# Side-chain requirements for an antibody Fv against an archaeal thioredoxin

The site on this thioredoxin from Candidatus Poseidoniales posed a mixed chemical problem: a loop bearing both charged and nonpolar side chains lay beside a largely nonpolar stretch of helix. A binder had to cover the nonpolar surface while replacing the water stripped from polar groups. All structures and outcomes described here were computed, and none was tested experimentally.

Target sequence: MHLRAMTHVDEALGQGGRITLLVIGRPGCDDCTRWHHELEQWEGSPLLDIVTLNIRSDLGSSFKEANTWASHIDMVPFNVLYVNGEACAHWNGGQLTGLTDRLAQTGGSPSS

Starting Fv: VH: QVQLKESGPGLVAPSQSLSITCTVSGFSLTDYEVNWVRQPPGKGLEWLGMILLNGSAEYNSALKSRLSISKDNSKSQVFLKMNSLHTDDTARYYCARAKGKGFAYWGQGTTLTVSS VL: DIQMTQSPASLSASVGETVTITCRASGNINGYLAWYQQKQGKSPQLLVYYADKLADGVPSRFSGSGSGTQYSLKINSLQPEDFGSYYCQHFYSNTITFGGGTKLEIK

Predicted complex (target, then binder):
Amino acid sequence: MHLRAMTHVDEALGQGGRITLLVIGRPGCDDCTRWHHELEQWEGSPLLDIVTLNIRSDLGSSFKEANTWASHIDMVPFNVLYVNGEACAHWNGGQLTGLTDRLAQTGGSPSS
Amino acid sequence: QVQLKESGPGLVAPSQSLSITCTVSGFSLTDYEVNWVRQPPGKGLEWLGMILLNGSAEYNSALKSRLSISKDNSKSQVFLKMNSLHTDDTARYYCARAKGKGFAYWGQGTTLTVSS
Amino acid sequence: DIQMTQSPASLSASVGETVTITCRASGNINGYLAWYQQKQGKSPQLLVYYADKLADGVPSRFSGSGSGTQYSLKINSLQPEDFGSYYCQHFYSNTITFGGGTKLEIK
């Protein structure tokens, strides 16, 4: 799957029948690097978009201000699944089964 | 190695129902969506629908009233059912799986002829 | 649903020529567009995904471009094996549509 960096704190995630996986990490996180690599090798879903955020960046600080639950993230990589513009699942860890199990629960196309 | 293979009845009379099976290997249906596409002779590709990870389906809006897509994860099978067949439903029927944002894997297709 | 308008519907060209096929979406699809080649009697084959990314094993004479609602497939220096039909398709929504196709024939 292609990974793209978040560009704006108010970016619309999980809109238009799409699902967005937000992957939150930090510089120097080896587990984050391994998770990104695993996601890049994964063939994925045509309905899924993958967006990355460096929690230590200026954008990361703005994101925590807009999403108060994110201030409690103490372990990375941290994952958030967005459907219909709403965060519907969040978890820490970099295992593909964690993602695919949650995608199977959400159905891949919640707007229809 | 990712593989998809369609199997169907070949010839069906008008007003009857179609059932086509896509058997997959090299991946799990719990991890990937599968899509159905058809092609009438000498015509273009038409997307029919998609079976989602949770077992629900999305359909081409023009055909939705006649289509049903389901799967059996344990048998690695996806099923396409179509009711009230017309001669215009004569086509080659494919199942396909995406790699990211493109259908990288296609079955060989199976031909359905709808004729008296 | 987003509709795809593909042009031209047919095209004649000689080996060694460069051709361009275009696809227009009825709404912004943010580069979520794929191109396929289909030779007569065969399954479609993915050429390009995400508007400009070449699929594995596809020759570099193929290239995709575009953004928003306007997309193109360019084939440089046509080879005999390039003749066949070409289709665009979007992955922007969960109701997927193909373009009408372009038949590329030898002149």
């Amino acid at each position: 799957m292609h990974l793209r960096a978040m560009t704006h704190v108010d970016e619309a995630l999980g809109q238009g029948g799409r699902i967005t996986l937000l992957v939150i990490g930090r510089p120097g996180c080896d587990d984050c690097t391994r998770w990104h690599h695993e996601l890049e090798q994964w063939e994925g879903s045509p309905l899924l978009d993958i967006v990355t955020l460096n929690i230590r960046s200026d954008l990361g600080s703005s994101f925590k201000e807009a999403n108060t639950w994110a201030s409690h993230i103490d372990m990375v990589p941290f994952n958030v699944l967005y459907v219909n513009g709403e965060a519907c699942a969040h978890w820490n860890g970099g295992q593909l089964t964690g993602l695919t199990d949650r995608l199977a629960q959400t159905g891949g196309s919640p707007s229809s | 190695q990712v593989q998809l293979k369609e199997s169907g009845p070949g010839l069906v009379a008008p007003s009857q129902s179609l059932s086509i099976t896509c058997t997959v290997s090299g991946f799990s249906l719990t991890d990937y969506e599968v899509n159905w596409v058809r092609q009438p002779p000498g015509k273009g590709l038409e997307w029919l629908g998609m079976i989602l990870l949770n077992g629900s389906a999305e359909y081409n809006s023009a055909l939705k009233s006649r289509l049903s897509i389901s799967k059996d994860n344990s048998k690695s099978q996806v099923f396409l059912k179509m009711n009230s067949l017309h001669t215009d439903d004569t086509a080659r029927y494919y199942c396909a799986r995406a790699k990211g944002k493109g259908f990288a894997y296609w079955g060989q297709g199976t031909t359905l002829t709808v004729s008296s | 649903d987003i509709q795809m308008t593909q042009s031209p519907a047919s095209l004649s060209a000689s080996v060694g020529e460069t051709v361009t096929i275009t696809c227009r979406a009825s709404g912004n699809i943010n580069g979520y567009l794929a191109w396929y080649q289909q030779k007569q009697g065969k399954s479609p084959q993915l050429l390009v995904y995400y508007a400009d990314k070449l699929a594995d094993g596809v020759p570099s004479r193929f290239s995709g471009s575009g953004s928003g609602t306007q997309y193109s497939l360019k084939i440089n220096s046509l080879q005999p094996e390039d003749f066949g039909s070409y289709y665009c398709q979007h992955f922007y929504s969960n109701t997927i549509t193909f373009g009408g196709g372009t038949k590329l024939e030898i002149k």

Residues are numbered sequentially along each chain, not by an antibody scheme. Binder residues are labelled heavy or light, and the best design so far is called the parent.

## The base of CDR-H3

The first trial placed glutamine at heavy Arg97 and was predicted to be severely detrimental. The arginine had formed a salt bridge with target Glu43, whereas the variant could not be placed reliably on the target. Glutamine can donate hydrogen bonds but carries no charge, which may have left the carboxylate poorly compensated.

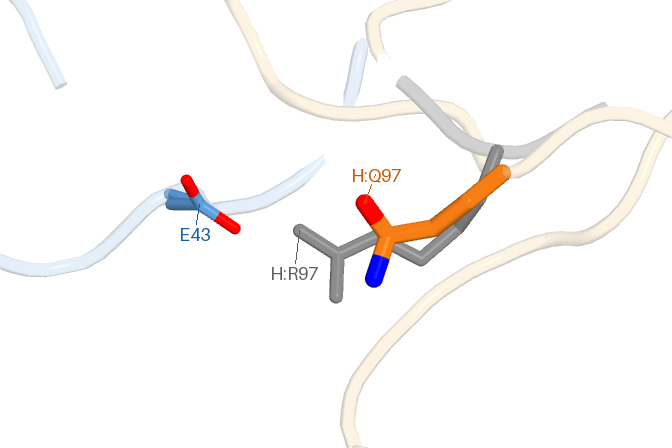
Glutamine in place of heavy Arg97 near target Glu43, laid onto the parent's pose, with the old side chain gray, the new one orange and the target blue. In every panel, a dashed line is a polar contact in that particular model; the description keeps to bonds found in a majority of the models.

## CDR-L3

With phenylalanine in place of light Tyr92, the Fv was expected to bind about as strongly as before, and the parent was retained. Both residues hydrogen-bonded to target Arg18 through the backbone, so the hydroxyl appeared dispensable.

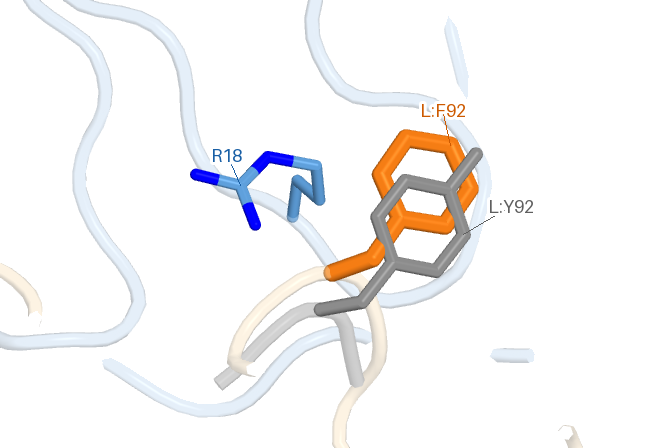
Phenylalanine in place of light Tyr92, with target Arg18.

Leucine in place of light Phe91 raised the predicted affinity above the parent's and was carried forward. The ring had rested against target Pro46, which leucine only grazed. This reduced contact did not explain the gain.

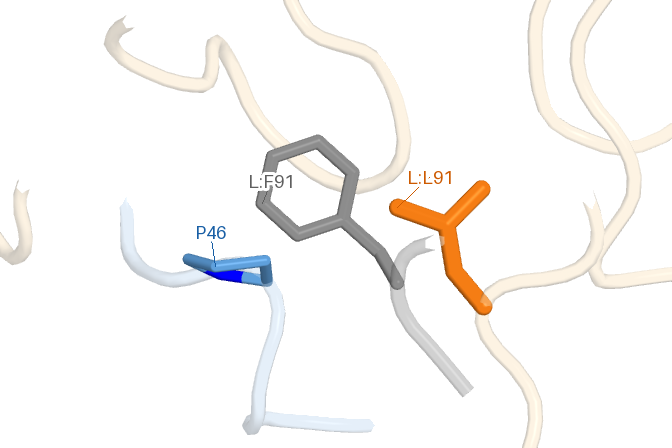
Leucine in place of light Phe91, with target Pro46.

## CDR-H2 and the target helix

Once phenylalanine replaced heavy Leu53, modelled affinity was lower, and the mutation was dropped. In this parent the leucine had only brushed target Gly108, while the ring lay against target Leu103 and Ala104. The added contact may have come at the cost of an awkward fit.

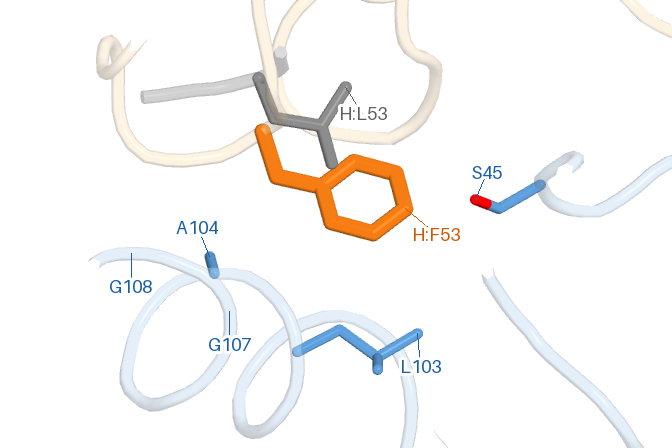
Phenylalanine in place of heavy Leu53, with target Leu103, Ala104 and Gly108.

With serine in place of heavy Asn54 and tyrosine in place of heavy Glu58, computed binding came out stronger, and this variant became the parent. The asparagine had hydrogen-bonded to the backbone of target Gly107; serine instead touched target Ala104. The glutamate had lacked a stable contact, whereas tyrosine covered target Leu47 and Gly108 and hydrogen-bonded to the backbone of target Ser109.

Elsewhere, heavy Met50 reached target Pro46, and light Leu91 gained a backbone hydrogen bond to target Arg18. Heavy Lys101 lost its hydrogen bond to the Pro46 backbone and approached the like-charged Arg18. An aromatic ring plausibly suited Leu47 better than a carboxylate, but neither mutation was tested alone.

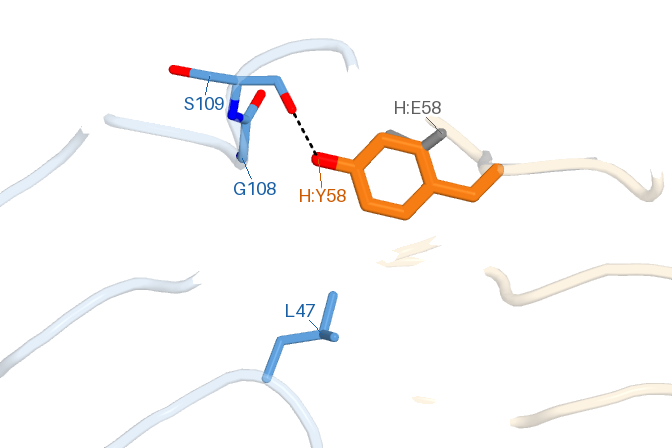
Tyrosine in place of heavy Glu58, with target Leu47, Gly108 and Ser109, the old binder laid onto the new pose.

## The pocket around target Glu43

The variant with lysine in place of heavy Arg97 and histidine in place of heavy Tyr105 was predicted to bind far less strongly and was discarded. Target Glu43 had received a salt bridge from the arginine and a hydrogen bond from the tyrosine; the variant had no dependable bound model. Lysine kept the charge but lacked the flat guanidinium group, and histidine had a shorter reach. Either change could have been responsible.

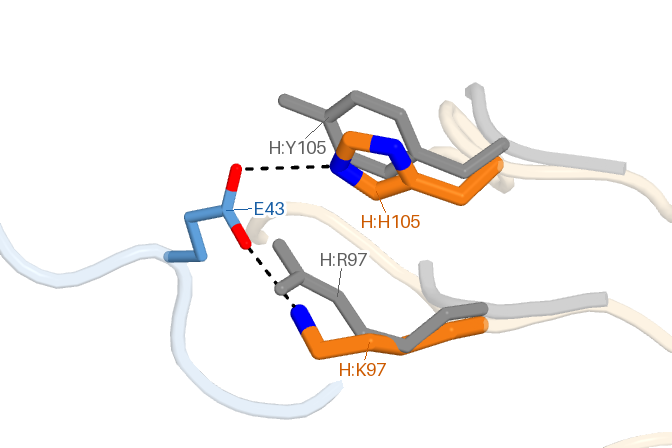
Lysine and histidine in place of heavy Arg97 and Tyr105, with target Glu43.

## The helix-facing side of CDR-H2

Phenylalanine in place of heavy Leu53, tried on the newer parent, was computed to be detrimental and was not kept. Here leucine already lay against target Thr100, Leu103 and Ala104, and the ring exchanged Thr100 for Trp42. Heavy Asp31 gained a backbone hydrogen bond to target Trp42 and light Leu91 met target Pro46, but heavy Glu33 and Met50 lost their packing against target Ser45 and Pro46, respectively. The bulkier residue seemed to shift its neighbours.

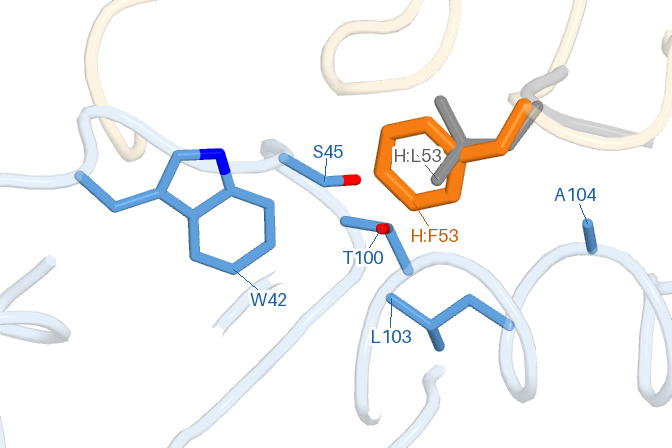
Phenylalanine in place of heavy Leu53, with target Trp42, Thr100, Leu103 and Ala104.

## Contacts along the target loop and strand

With asparagine in place of heavy Tyr58 and tyrosine in place of heavy Lys99, the Fv was expected to bind much more weakly, so the parent stood. The pair removed both the ring covering target Leu47 and the lysine's salt bridge to target Glu43. No credible complex emerged, and the two losses could not be separated.

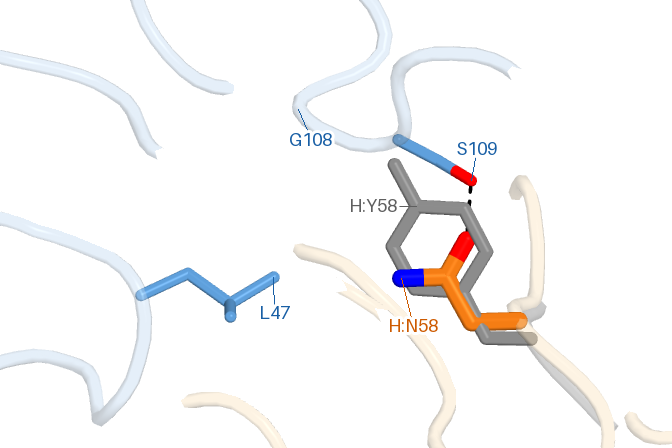
Asparagine in place of heavy Tyr58, with target Leu47, Gly108 and Ser109.

Tyrosine in place of heavy Ala98, together with glutamine in place of light Tyr32, sank the predicted affinity far below the parent's and was rejected. The alanine had sat against target Pro46, while the light-chain tyrosine had lain against target Arg18 and hydrogen-bonded to target Asp49. The variant's placement was uncertain. Crowding at the proline, loss of the light-chain ring, or both could have accounted for the result.

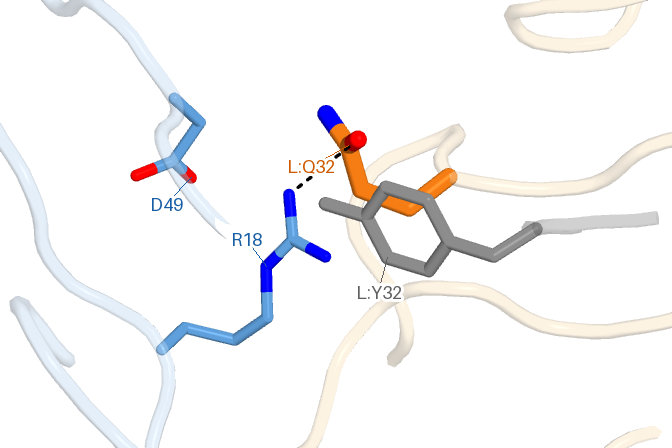
Glutamine in place of light Tyr32, with target Arg18 and Asp49.

## The tip of CDR-H2

Once glutamine replaced heavy Ser54, modelled affinity was essentially unchanged, and serine was retained. Contact moved from target Ala104 to Gly107, and heavy Leu53 lost its packing against target Leu103 and Ala104. Heavy Lys101 regained its hydrogen bond to the target Pro46 backbone and left the vicinity of target Arg18. These changes may have offset one another.

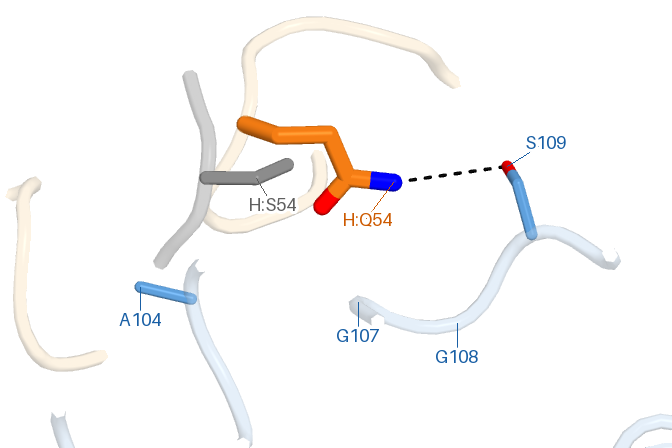
Glutamine in place of heavy Ser54, with target Ala104 and Gly107.

## Polar partners of target Glu43 and Ser45

With tryptophan in place of heavy Arg97, computed binding came out far weaker, and arginine stayed. The neutral, bulky indole could not reproduce the salt bridge to target Glu43, and no binding mode was well supported. Every variant lacking this arginine had fared similarly, suggesting a need for its charge and perhaps its shape.

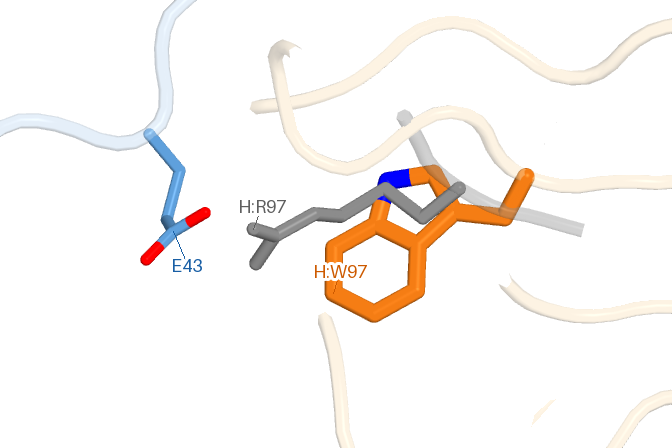
Tryptophan in place of heavy Arg97, with target Glu43.

The variant with glycine in place of heavy Glu33 was predicted to bind much less strongly and was set aside. The glutamate had packed against target Ser45 and hydrogen-bonded to it; the variant found no convincing position on the target. Glycine removed that side chain and may also have loosened CDR-H1.

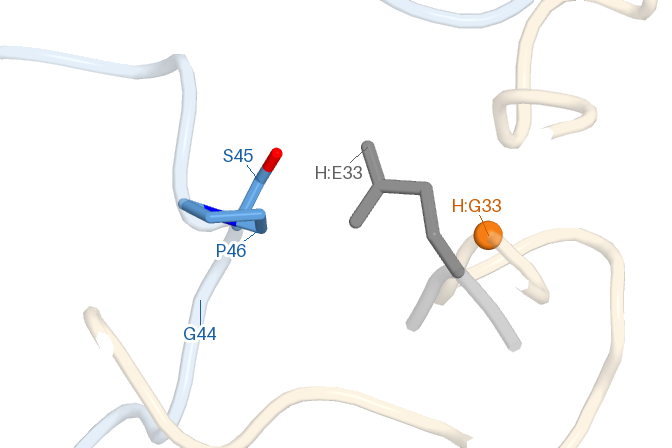
Glycine in place of heavy Glu33, with target Gly44, Ser45 and Pro46.

## CDR-H1 and target Trp42

Valine in place of heavy Asp31 was predicted to be strongly beneficial and entered the parent. Aspartate had made only marginal contact with target Trp42 and Thr100, whereas valine settled against the tryptophan. A branched hydrocarbon probably suited that aromatic surface better than a carboxylate, which is costly to remove from water.

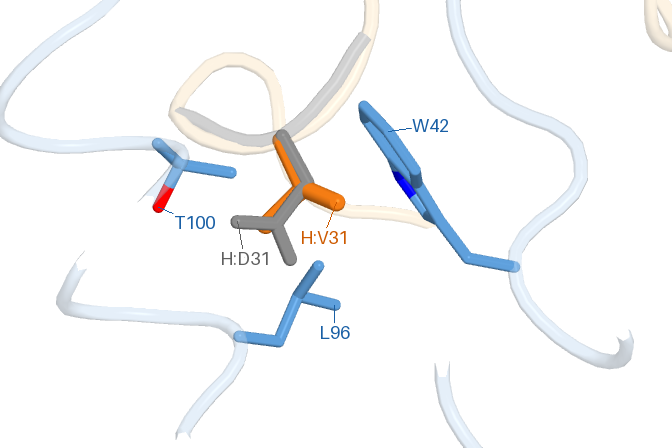
Valine in place of heavy Asp31, with target Trp42, Leu96 and Thr100.

With serine in place of heavy Val31, the Fv was expected to bind less strongly, and valine was kept. Serine only skimmed target Trp42 and Thr100, as aspartate had. Valine's advantage therefore seemed to involve nonpolar packing as well as any benefit from removing the charge.

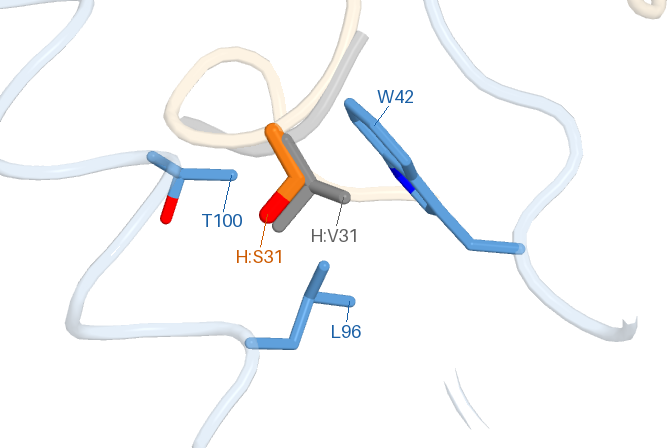
Serine in place of heavy Val31, with target Trp42, Leu96 and Thr100.

## CDR-H2 beside target Ala104

Glycine in place of heavy Ser54 left the predicted affinity about level with the parent's and was not adopted. Contact with target Ala104 became faint. Since glutamine had also been tolerated, this side chain appeared to contribute little.

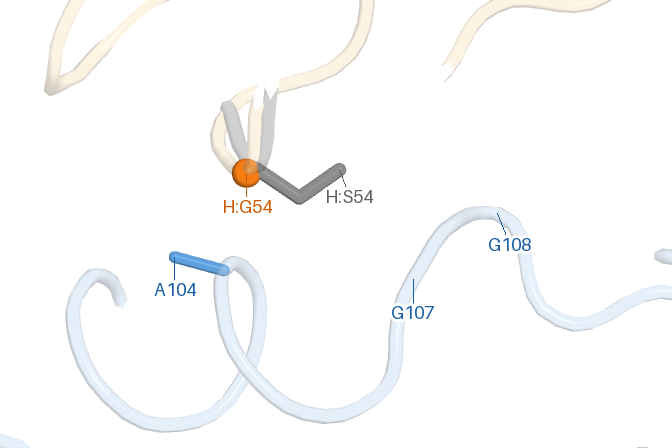
Glycine in place of heavy Ser54, with target Ala104.

## What the predictions favored

The best design carried heavy Val31, Ser54 and Tyr58 and light Leu91. It had a confidently modelled interface and was predicted to bind far better than the starting Fv.

Final Fv: VH: QVQLKESGPGLVAPSQSLSITCTVSGFSLTVYEVNWVRQPPGKGLEWLGMILLSGSAYYNSALKSRLSISKDNSKSQVFLKMNSLHTDDTARYYCARAKGKGFAYWGQGTTLTVSS VL: DIQMTQSPASLSASVGETVTITCRASGNINGYLAWYQQKQGKSPQLLVYYADKLADGVPSRFSGSGSGTQYSLKINSLQPEDFGSYYCQHLYSNTITFGGGTKLEIK

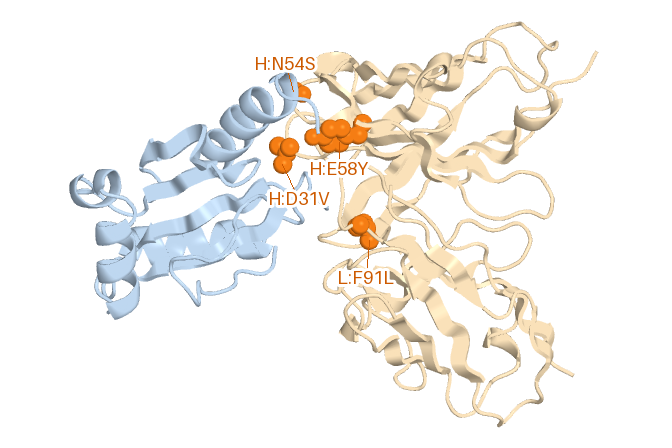
The final complex, with the target pale blue, the binder pale orange and side chains differing from the start as orange spheres.

The predictions favored a polar core centred on target Glu43, which met heavy Arg97, Lys99, Tyr105 and the backbone of heavy Gly100. Arginine at heavy 97 and glutamate at heavy 33, facing target Ser45, had the clearest support. Heavy Ala98, Lys99 and Tyr105 and light Tyr32 were changed only in paired mutations, so the case for keeping each was less direct.

Around this core, the models preferred fitted nonpolar surfaces: valine at heavy 31 against target Trp42, leucine at heavy 53 against the helix, leucine at light 91, and probably tyrosine at heavy 58 over target Leu47. Heavy 54 and light 92 tolerated the substitutions tried. The predictions argued against removing the partners of target Glu43 or Ser45, placing a small polar or acidic residue at heavy 31, and using phenylalanine at heavy 53 or light 91.